# Nanobody substitutions at the interface with a Bacillaceae nucleotidyltransferase

The target, a nucleotidyltransferase from Bacillaceae or one domain of it: MKNNSVQQPNLASSDRNDILAYLKHIIKDELKENACNVYLFGSWARNEEKRTSDIDIAIDSKNILSEKCWVEISERIEESYLPYRVDIINLSNTSEAIKEKVMKEGILWKD

The starting binder, a 113-residue nanobody (VHH): DVQLQASGGGSVQAGGSLRLSCVASQNPSDFLAVGWYRQVPGSQRERVALIILSTIFYAGSVEGRFTISRDNAKNSIYLQMNNLKPEDSAVYYCRAEKSRFYWGQGTQVTVSS

Modelled complex:
Amino acid sequence: MKNNSVQQPNLASSDRNDILAYLKHIIKDELKENACNVYLFGSWARNEEKRTSDIDIAIDSKNILSEKCWVEISERIEESYLPYRVDIINLSNTSEAIKEKVMKEGILWKD
Amino acid sequence: DVQLQASGGGSVQAGGSLRLSCVASQNPSDFLAVGWYRQVPGSQRERVALIILSTIFYAGSVEGRFTISRDNAKNSIYLQMNNLKPEDSAVYYCRAEKSRFYWGQGTQVTVSS
């Protein structure tokens, strides 16, 4: 069940850190057996998020992650407490513009 | 496994108050997130009040009227519900997250006009 009905104000610095720490935990737990890099990017990485901003995550895997793995990550995030949409991209299957954006502003969450 | 026991429901007239309790089988400080959800028959469960690490969120429909809290010494999570309205009538569930999600059994809240 998604947390779509919860209103959220603009976050104080400590509150945003809790949201990001919680999401980071979910992702690292789901990917703990995989050799991959995970980055936060976009407005949340730049400290420019608005209260409607999606959280942007990029995954760069040396080995191709299975469809089951991608589904399980998405389902766990969908079932989570997060009151935000999370956009997860496969860095191998994205535009060069997005790859450059991640390289420029990405914050490494997992290596 | 984590066990959650929700209680404190009941019948109350509109404008009244109730306090829900959820007792956990382990210290709630070990949970990444805890919260209260509610469900009206035939509908999906909806989020009511959440604690994610230390950050608290409320549904817009309950903000200012409901307060979530926890007491780690008592392994308990609370929902103080004030100024209750008939639309608050539902089965209320507590939920906790550690490595996975755990649900308590529901407790019925009925608010008569």
């Amino acid at each position: 069940m998604k947390n779509n009905s919860v209103q959220q104000p603009n976050l104080a610095s400590s509150d945003r850190n809790d949201i990001l720490a919680y999401l980071k935990h979910i992702i690292k737990d789901e990917l703990k057996e995989n050799a991959c890099n995970v980055y936060l990017f976009g407005s949340w990485a730049r400290n420019e998020e608005k209260r409607t901003s999606d959280i942007d995550i990029a995954i760069d895997s040396k080995n191709i992650l299975s469809e089951k793995c991608w589904v399980e990550i998405s389902e766990r995030i969908e079932e989570s407490y997060l009151p935000y949409r999370v956009d997860i991209i496969n860095l191998s299957n994205t535009s060069e513009a997005i790859k450059e954006k991640v390289m420029k502003e990405g914050i490494l969450w997992k290596d | 496994d984590v066990q959650l026991q929700a209680s404190g429901g009941g019948s109350v007239q509109a404008g009244g108050s109730l306090r829900l309790s959820c007792v956990a089988s382990q210290n709630p400080s070990d949970f990444l997130a805890v919260g209260w959800y509610r469900q009206v028959p035939g509908s999906q469960r909806e989020r009511v009040a959440l604690i994610i690490l230390s950050t608290i969120f409320y549904a817009g429909s309950v903000e200012g009227r409901f307060t979530i809290s926890r007491d780690n010494a008592k392994n308990s999570i609370y929902l103080q519900m004030n100024n209750l309205k008939p639309e608050d009538s539902a089965v209320y569930y507590c939920r906790a997250e550690k490595s996975r999600f755990y649900w308590g059994q529901g407790t019925q809240v009925t608010v008569s006009s």

The site on the target comprises the helical residues Ser14, Asp15, Asp18, Ile19, Tyr22, His25, Ile26, Asp29, Arg76, Glu79 and Ser80, and the loop from Tyr81 to Tyr84. Numbering is sequential along each chain, not by an antibody scheme. All structures and binding changes described here are computational predictions, not observations.

Each design is compared with its parent, the best design so far, and its substitutions are carried forward only if it improves on that parent.

## CDR3 and its neighbours

Arg95Phe replaces a CDR3 arginine that hydrogen-bonds to the backbone of target Glu79, lies against Tyr81 and bonds to it through its own backbone. Following this substitution, the complex shows impaired predicted binding. Phe95 holds no lasting contact, the pose shifts, and binder Ala33, Ile52 and Ala96 lose Tyr81. A phenyl ring cannot donate the side-chain hydrogen bond, which probably helps position the binder.

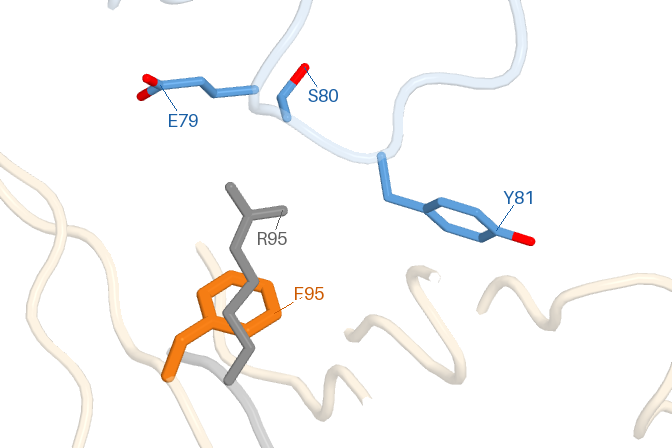
Arg95Phe beside target Glu79, Ser80 and Tyr81, with the old side chain in gray, the new one in orange and target residues in blue. Only one of the repeated predictions is pictured each time, with dashes for its possible hydrogen bonds; the discussion ignores those that don't recur across predictions.

Glu97Trp changes a CDR3 residue that forms a salt bridge with target Arg76 and both rests against and hydrogen-bonds to Tyr22. In the prediction, it leaves the binder holding the target far less tightly. No reliable pose emerges. The likely cause is the exchange of a carboxylate, suited to both partners, for a bulky neutral ring.

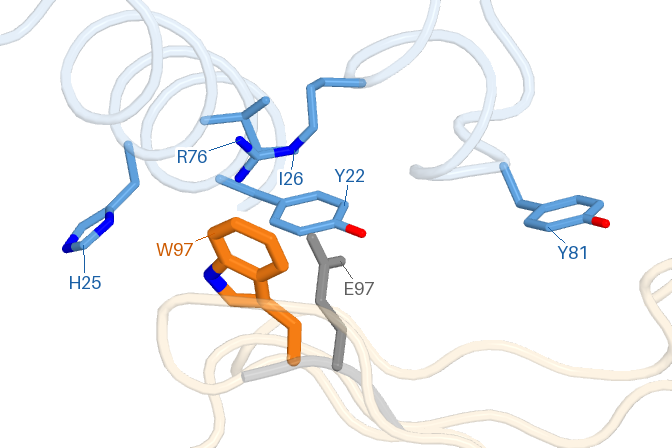
Glu97Trp with target Tyr22, His25, Ile26, Arg76 and Tyr81.

Ala33Val/Glu97Phe/Phe101Trp alters the same glutamate, along with CDR1 Ala33, which touches target Tyr81, and CDR3 Phe101, which lies over Ser80 and Tyr81. Predicted binding is sharply reduced, and the binder cannot be placed with confidence. Losing the Glu97 carboxylate again could suffice, although this design does not separate the substitutions.

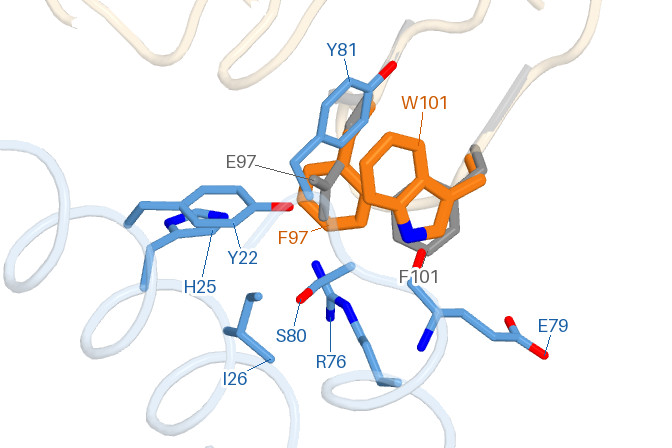
Phe101Trp and Glu97Phe, laid onto the parent's pose, near target Tyr22, Arg76, Ser80 and Tyr81.

## CDR2 and the flanking loops

Thr55Val/Phe57Thr/Ser99Ile changes two CDR2 residues: Thr55 hydrogen-bonds to target Asp15 and Asp18, and Phe57 covers Ile19 and Pro83. Ser99, in CDR3, only grazes Asp29 and Arg76. The variant is predicted to lose affinity. In a shifted pose, Val55 touches Asp15 and Ile19 without hydrogen bonds, Thr57 keeps only Pro83, and Ile99 remains peripheral. Both the missing hydroxyl at 55 and the missing ring at 57 may contribute.

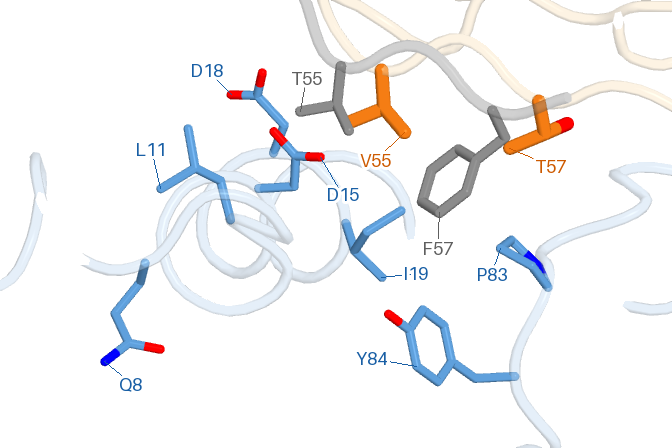
Thr55Val and Phe57Thr near target Asp15, Asp18, Ile19 and Pro83.

Phe57Tyr/Tyr58Phe/Arg95Leu adds a hydroxyl to the ring over target Ile19 and Pro83, removes one from Tyr58, which has no stable target contact, and replaces the arginine bonded to Glu79. This leaves a much weaker predicted binder, with no dependable pose. Leucine, like phenylalanine, lacks the hydrogen-bond donors of Arg95, but the other substitutions may share in the loss.

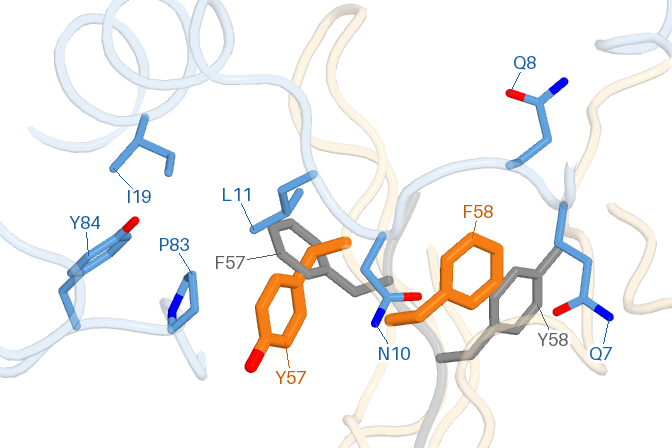
Phe57Tyr and Tyr58Phe near target Ile19, Pro83 and Tyr84.

Leu32Asn/Leu53Asn/Ser99Gln places amides at CDR1 Leu32, which contacts target Tyr22 and His25, at CDR2 Leu53, which rests against Asp18, and at the peripheral Ser99. The modelled complex shows severely impaired binding, and its geometry is uncertain. Asparagine may be a poor replacement for leucine against the two target rings, though that effect is not isolated.

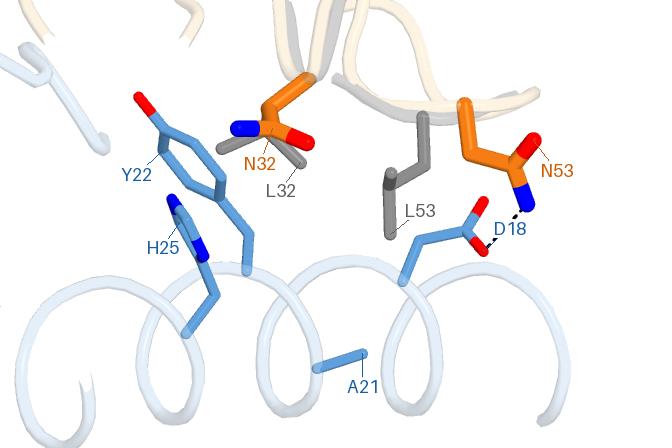
Leu32Asn and Leu53Asn with target Asp18, Ala21, Tyr22 and His25.

## Around target Tyr81 and the aspartates

Phe101Trp, now alone, enlarges the ring over target Ser80 and Tyr81. It probably leaves the binder holding the target about as tightly, and is not retained. Trp101 hydrogen-bonds to the Arg76 backbone and lies against Glu79 and Ser80. As the pose shifts, binder Ala33 and Leu50 lose Tyr81 while Ile52 and Phe57 gain Leu82, so the changes appear to cancel. This substitution alone therefore does not explain the result for Ala33Val/Glu97Phe/Phe101Trp.

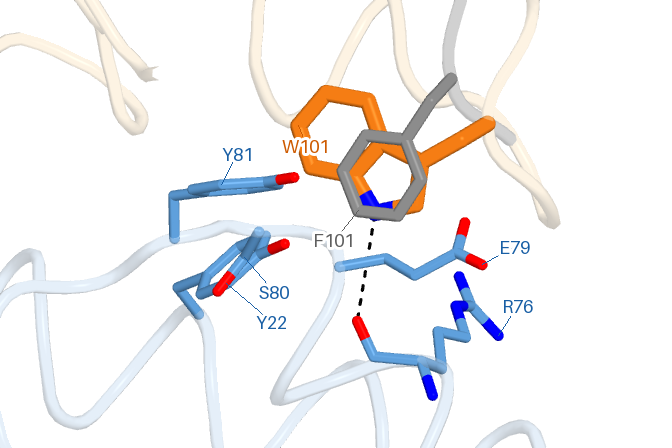
Phe101Trp with target Tyr22, Arg76, Glu79, Ser80 and Tyr81.

Gly35Asp adds a side chain where CDR1 only brushes target Tyr81. Computed binding is reduced. Asp35 meets Tyr81, but the pose moves, binder Tyr37 loses that ring, and Arg47 and Arg95 lose their hydrogen bonds to the Ser80 and Glu79 backbone. The carboxylate probably intrudes on space that Tyr81 needs.

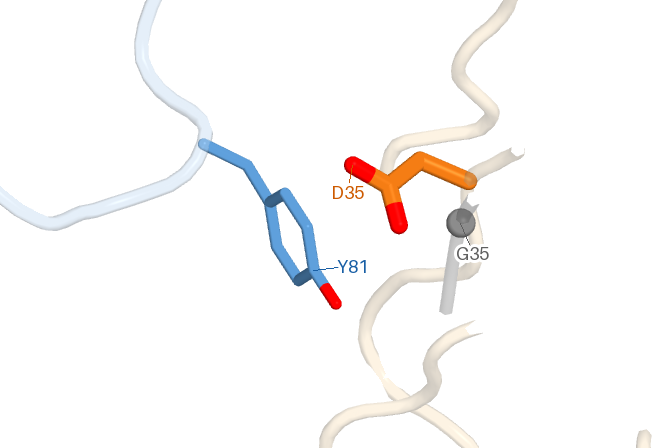
Gly35Asp beside target Tyr81.

Thr55Glu replaces the threonine that hydrogen-bonds to target Asp15 and Asp18. The variant is expected to lose a great deal of affinity, and no credible pose is found. Glutamate removes the hydroxyl donor and brings negative charge to two aspartates, which would plausibly repel it. The need for a donor here would also fit the earlier design containing Val55.

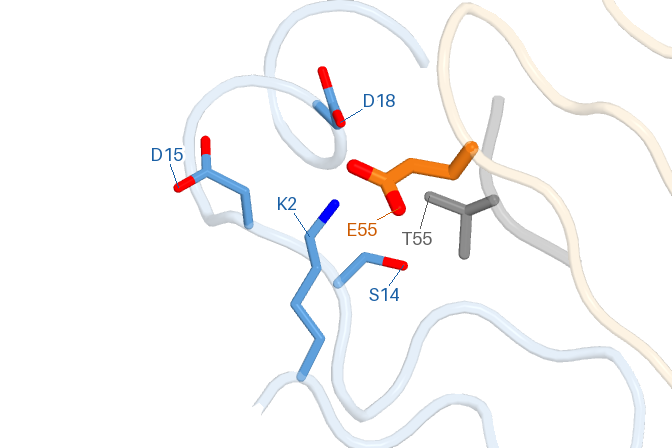
Thr55Glu with target Lys2, Ser14, Asp15 and Asp18.

Leu50Phe changes a CDR2 leucine that lies against target Tyr81. The result is a stronger predicted binder, which becomes the parent. Phe50 keeps the contact, binder Gly35 gains a backbone hydrogen bond to Tyr81, and framework Arg47 also meets the tyrosine, while Ala96 and Phe101 release it. The broader aromatic surface may seat Tyr81 more favorably.

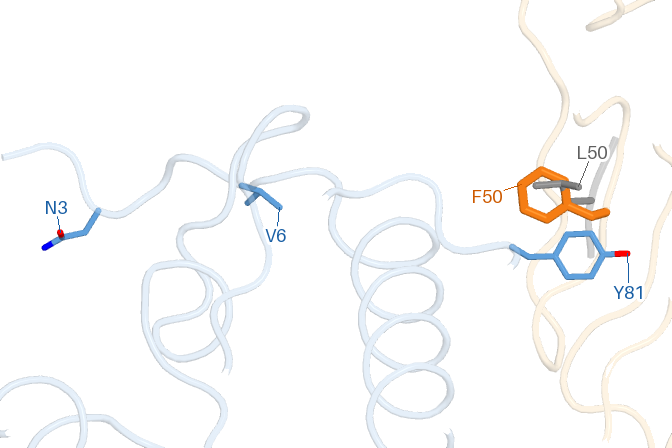
Leu50Phe with target Asn3, Val6 and Tyr81.

## CDR1 and the surface facing Tyr22 and Tyr81

In this parent, Ala33 touches target Tyr22 and Tyr81, Val34 skims Tyr81, and Phe101 lies against Glu79 and Ser80. Following Ala33Thr/Val34Ile/Phe101Gln, the complex shows impaired predicted binding. Thr33 and Ile34 preserve their predecessors' contacts, and Gln101 trades packing for a hydrogen bond to the Glu79 backbone. These modest differences do not clearly explain the loss.

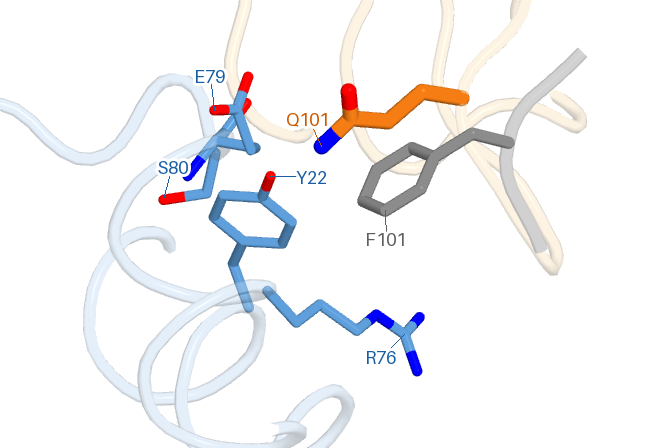
Phe101Gln with target Tyr22, Arg76, Glu79 and Ser80.

Leu32Val/Ala33Phe/Phe57Met alters the binder's contacts with target Tyr22 and His25, Tyr22 and Tyr81, and Ile19 and Pro83, respectively. The binder is predicted to hold the target far less tightly. Val32 and Phe33 retain only Tyr22, and Met57 only Pro83. Binder Glu97 and Lys98 gain hydrogen bonds to His25, but Gly35, Ile52 and Arg95 lose interactions with Tyr81. The combination seems to spoil the fit across much of the site.

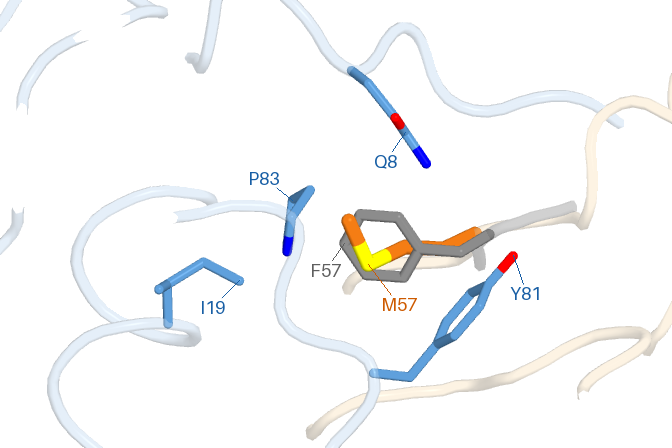
Phe57Met with target Gln8, Ile19, Tyr81 and Pro83.

Phe50Ile replaces the ring against target Tyr81 with a branched aliphatic group. Modelled binding is reduced. Ile50 still touches Tyr81, but the Gly35 hydrogen bond disappears and binder Ala96 and Phe101 regain the tyrosine. This largely restores the arrangement seen with leucine, supporting an advantage for the aromatic ring in this setting.

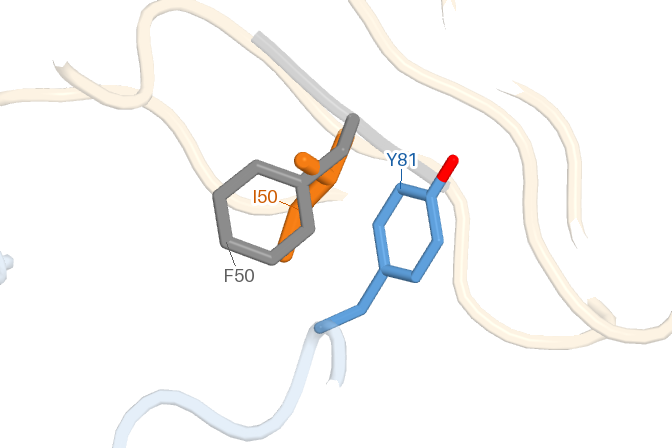
Phe50Ile beside target Tyr81.

Ile52Gly removes a CDR2 side chain that contacts both target Tyr22 and Tyr81. The variant is predicted to lose much of its affinity. Gly52 scarcely reaches Tyr81, binder Ala33 loses Tyr22, and Gly35 and Tyr37 lose Tyr81, although Tyr37 gains a bond to the Glu79 backbone. Isoleucine probably fills space between the tyrosines and supports the surrounding contacts.

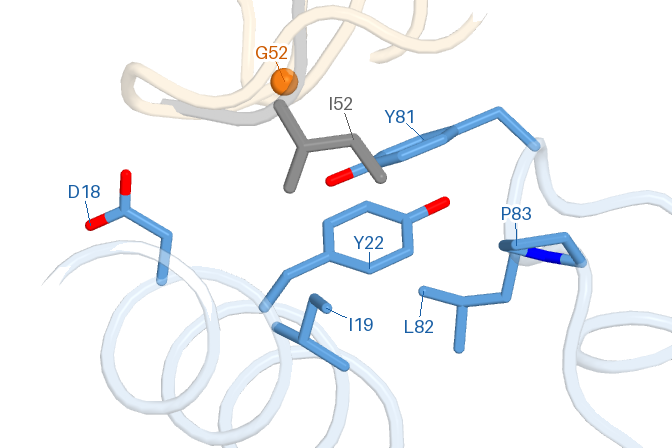
Ile52Gly with target Asp18, Ile19, Tyr22, Tyr81, Leu82 and Pro83.

Leu32Phe/Ile52Met/Arg95Phe changes the leucine against target Tyr22 and His25, the isoleucine between the tyrosines, and the arginine at Glu79 and Tyr81. It leaves a far weaker predicted binder with no trustworthy pose. Arg95Phe is unfavorable by itself in the starting design, and reshaping both hydrophobic neighbours of Tyr22 may compound that effect.

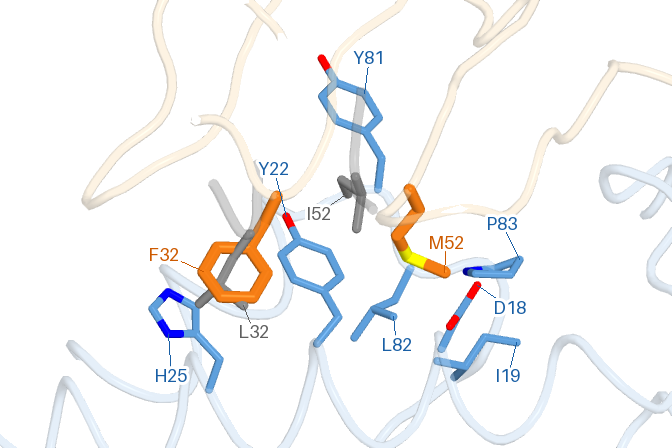
Ile52Met and Leu32Phe near target Tyr22, His25 and Tyr81.

Ala33Ser adds a hydroxyl to the small residue touching target Tyr22 and Tyr81. The complex shows essentially unchanged predicted binding, so the parent stands. Ser33 makes no persistent contact, and binder Gly35, Phe50 and Ile52 lose Tyr81. New hydrogen bonds from Arg95 to the Ser80 backbone and from the Lys98 backbone to Arg76 appear to compensate.

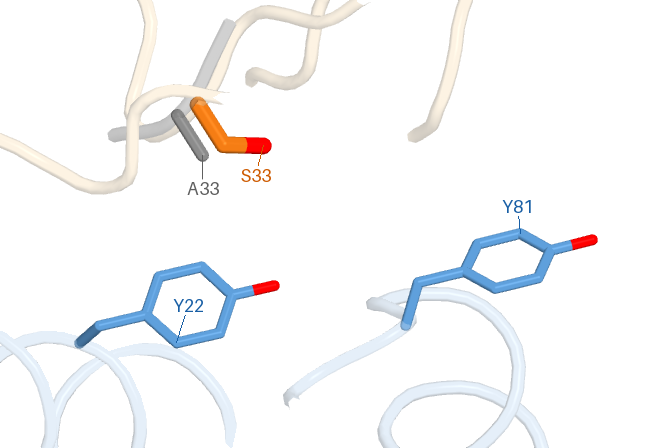
Ala33Ser with target Tyr22 and Tyr81.

## Positions along the target loop and Asp18

Ala33Ser/Phe50Leu/Phe101Ser combines that serine with smaller replacements for Phe50, against target Tyr81, and Phe101, against Glu79 and Ser80. The binder probably holds the target about as tightly, and the parent is again kept. Ser33 and Leu50 make only glancing contacts, while Ser101 hydrogen-bonds to Glu79. Binder Ile52 gains Leu82, Phe57 gains Tyr84 and Lys98 bonds to Arg76, which may offset the loosening around Tyr81.

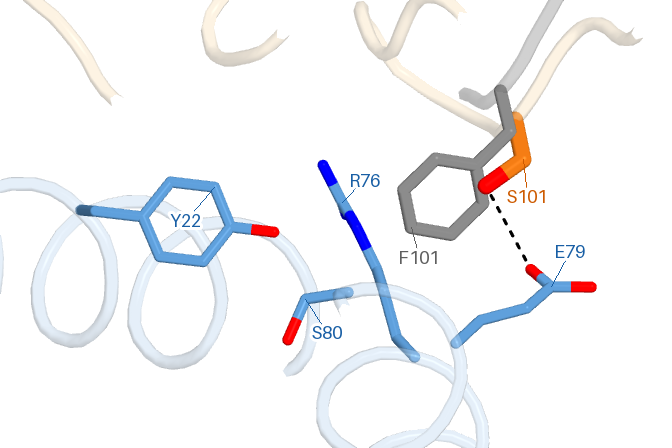
Phe101Ser with target Tyr22, Arg76, Glu79 and Ser80.

Phe50Leu/Leu53Gly/Ser54Asn replaces the ring against target Tyr81, the leucine resting on Asp18, and the serine that bonds to Asp18 through both side chain and backbone. Predicted binding is greatly enhanced, and this design becomes the parent. Leu50 and Gly53 hardly touch the target, and Asn54 keeps only the backbone bond. Binder Ala33 loses both tyrosines and Gly35 loses its hydrogen bond, while Phe57 gains Tyr84, Arg95 bonds to the Ser80 backbone and Lys98 bonds to Arg76.

Glycine and asparagine readily adopt turn conformations and might let CDR2 settle better around Asp18. The contacts do not account for the size of the gain, however, since similar new ones arise in the designs with Ser33, and neither substitution is tested alone.

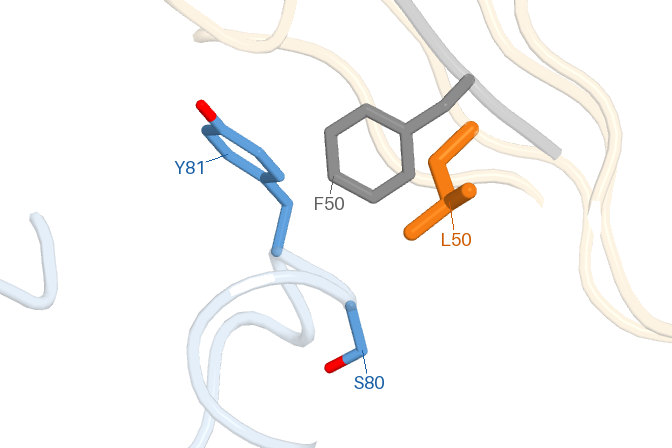
Phe50Leu beside target Ser80 and Tyr81.

## The resulting complex

The best design overall is this last one: DVQLQASGGGSVQAGGSLRLSCVASQNPSDFLAVGWYRQVPGSQRERVALIIGNTIFYAGSVEGRFTISRDNAKNSIYLQMNNLKPEDSAVYYCRAEKSRFYWGQGTQVTVSS

Because position 50 returns to leucine, it differs from the start only by Leu53Gly/Ser54Asn. Its predicted binding is far better than that of the starting nanobody, and its interface is modelled with confidence.

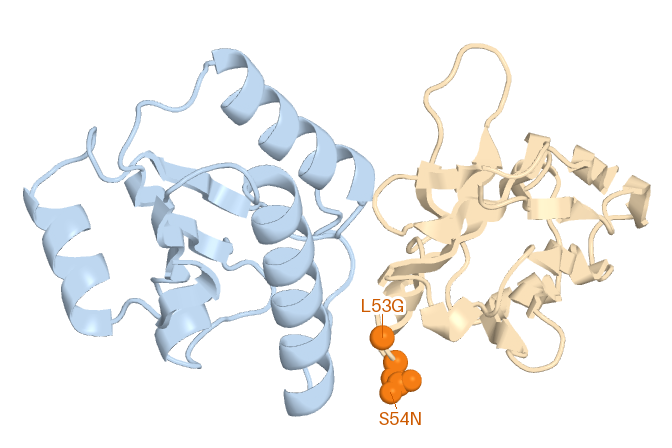
The whole final complex, with the target in pale blue, the binder in pale orange and side chains that differ from the start as orange spheres.

## What the target wants from a binder

The predictions favor polar groups matched to three regions of the target. Binder Thr55 offers a hydroxyl to Asp15 and Asp18, Glu97 offers a carboxylate to Arg76 and Tyr22, and Arg95 donates hydrogen bonds to the backbone of Glu79 and Ser80. Gly53 and Asn54 are favored as a pair beside Asp18.

Hydrophobic side chains cover the rest. Binder Ile52 meets target Tyr22, Leu32 meets Tyr22 and His25, and Phe57 spans Ile19 and Leu82 to Tyr84, although positions 32 and 57 are varied only in combinations. Framework Tyr37 and Arg47 hold Tyr81. Phenylalanine at 50 helps with the original CDR2 turn but is untested with the new one. Position 33 tolerates serine, and position 101 accepts tryptophan or, in one combination, serine.

The predictions argue against an acidic residue at binder position 55 or 35, an aromatic ring in place of Arg95 or Glu97, and removal of the side chain at 52.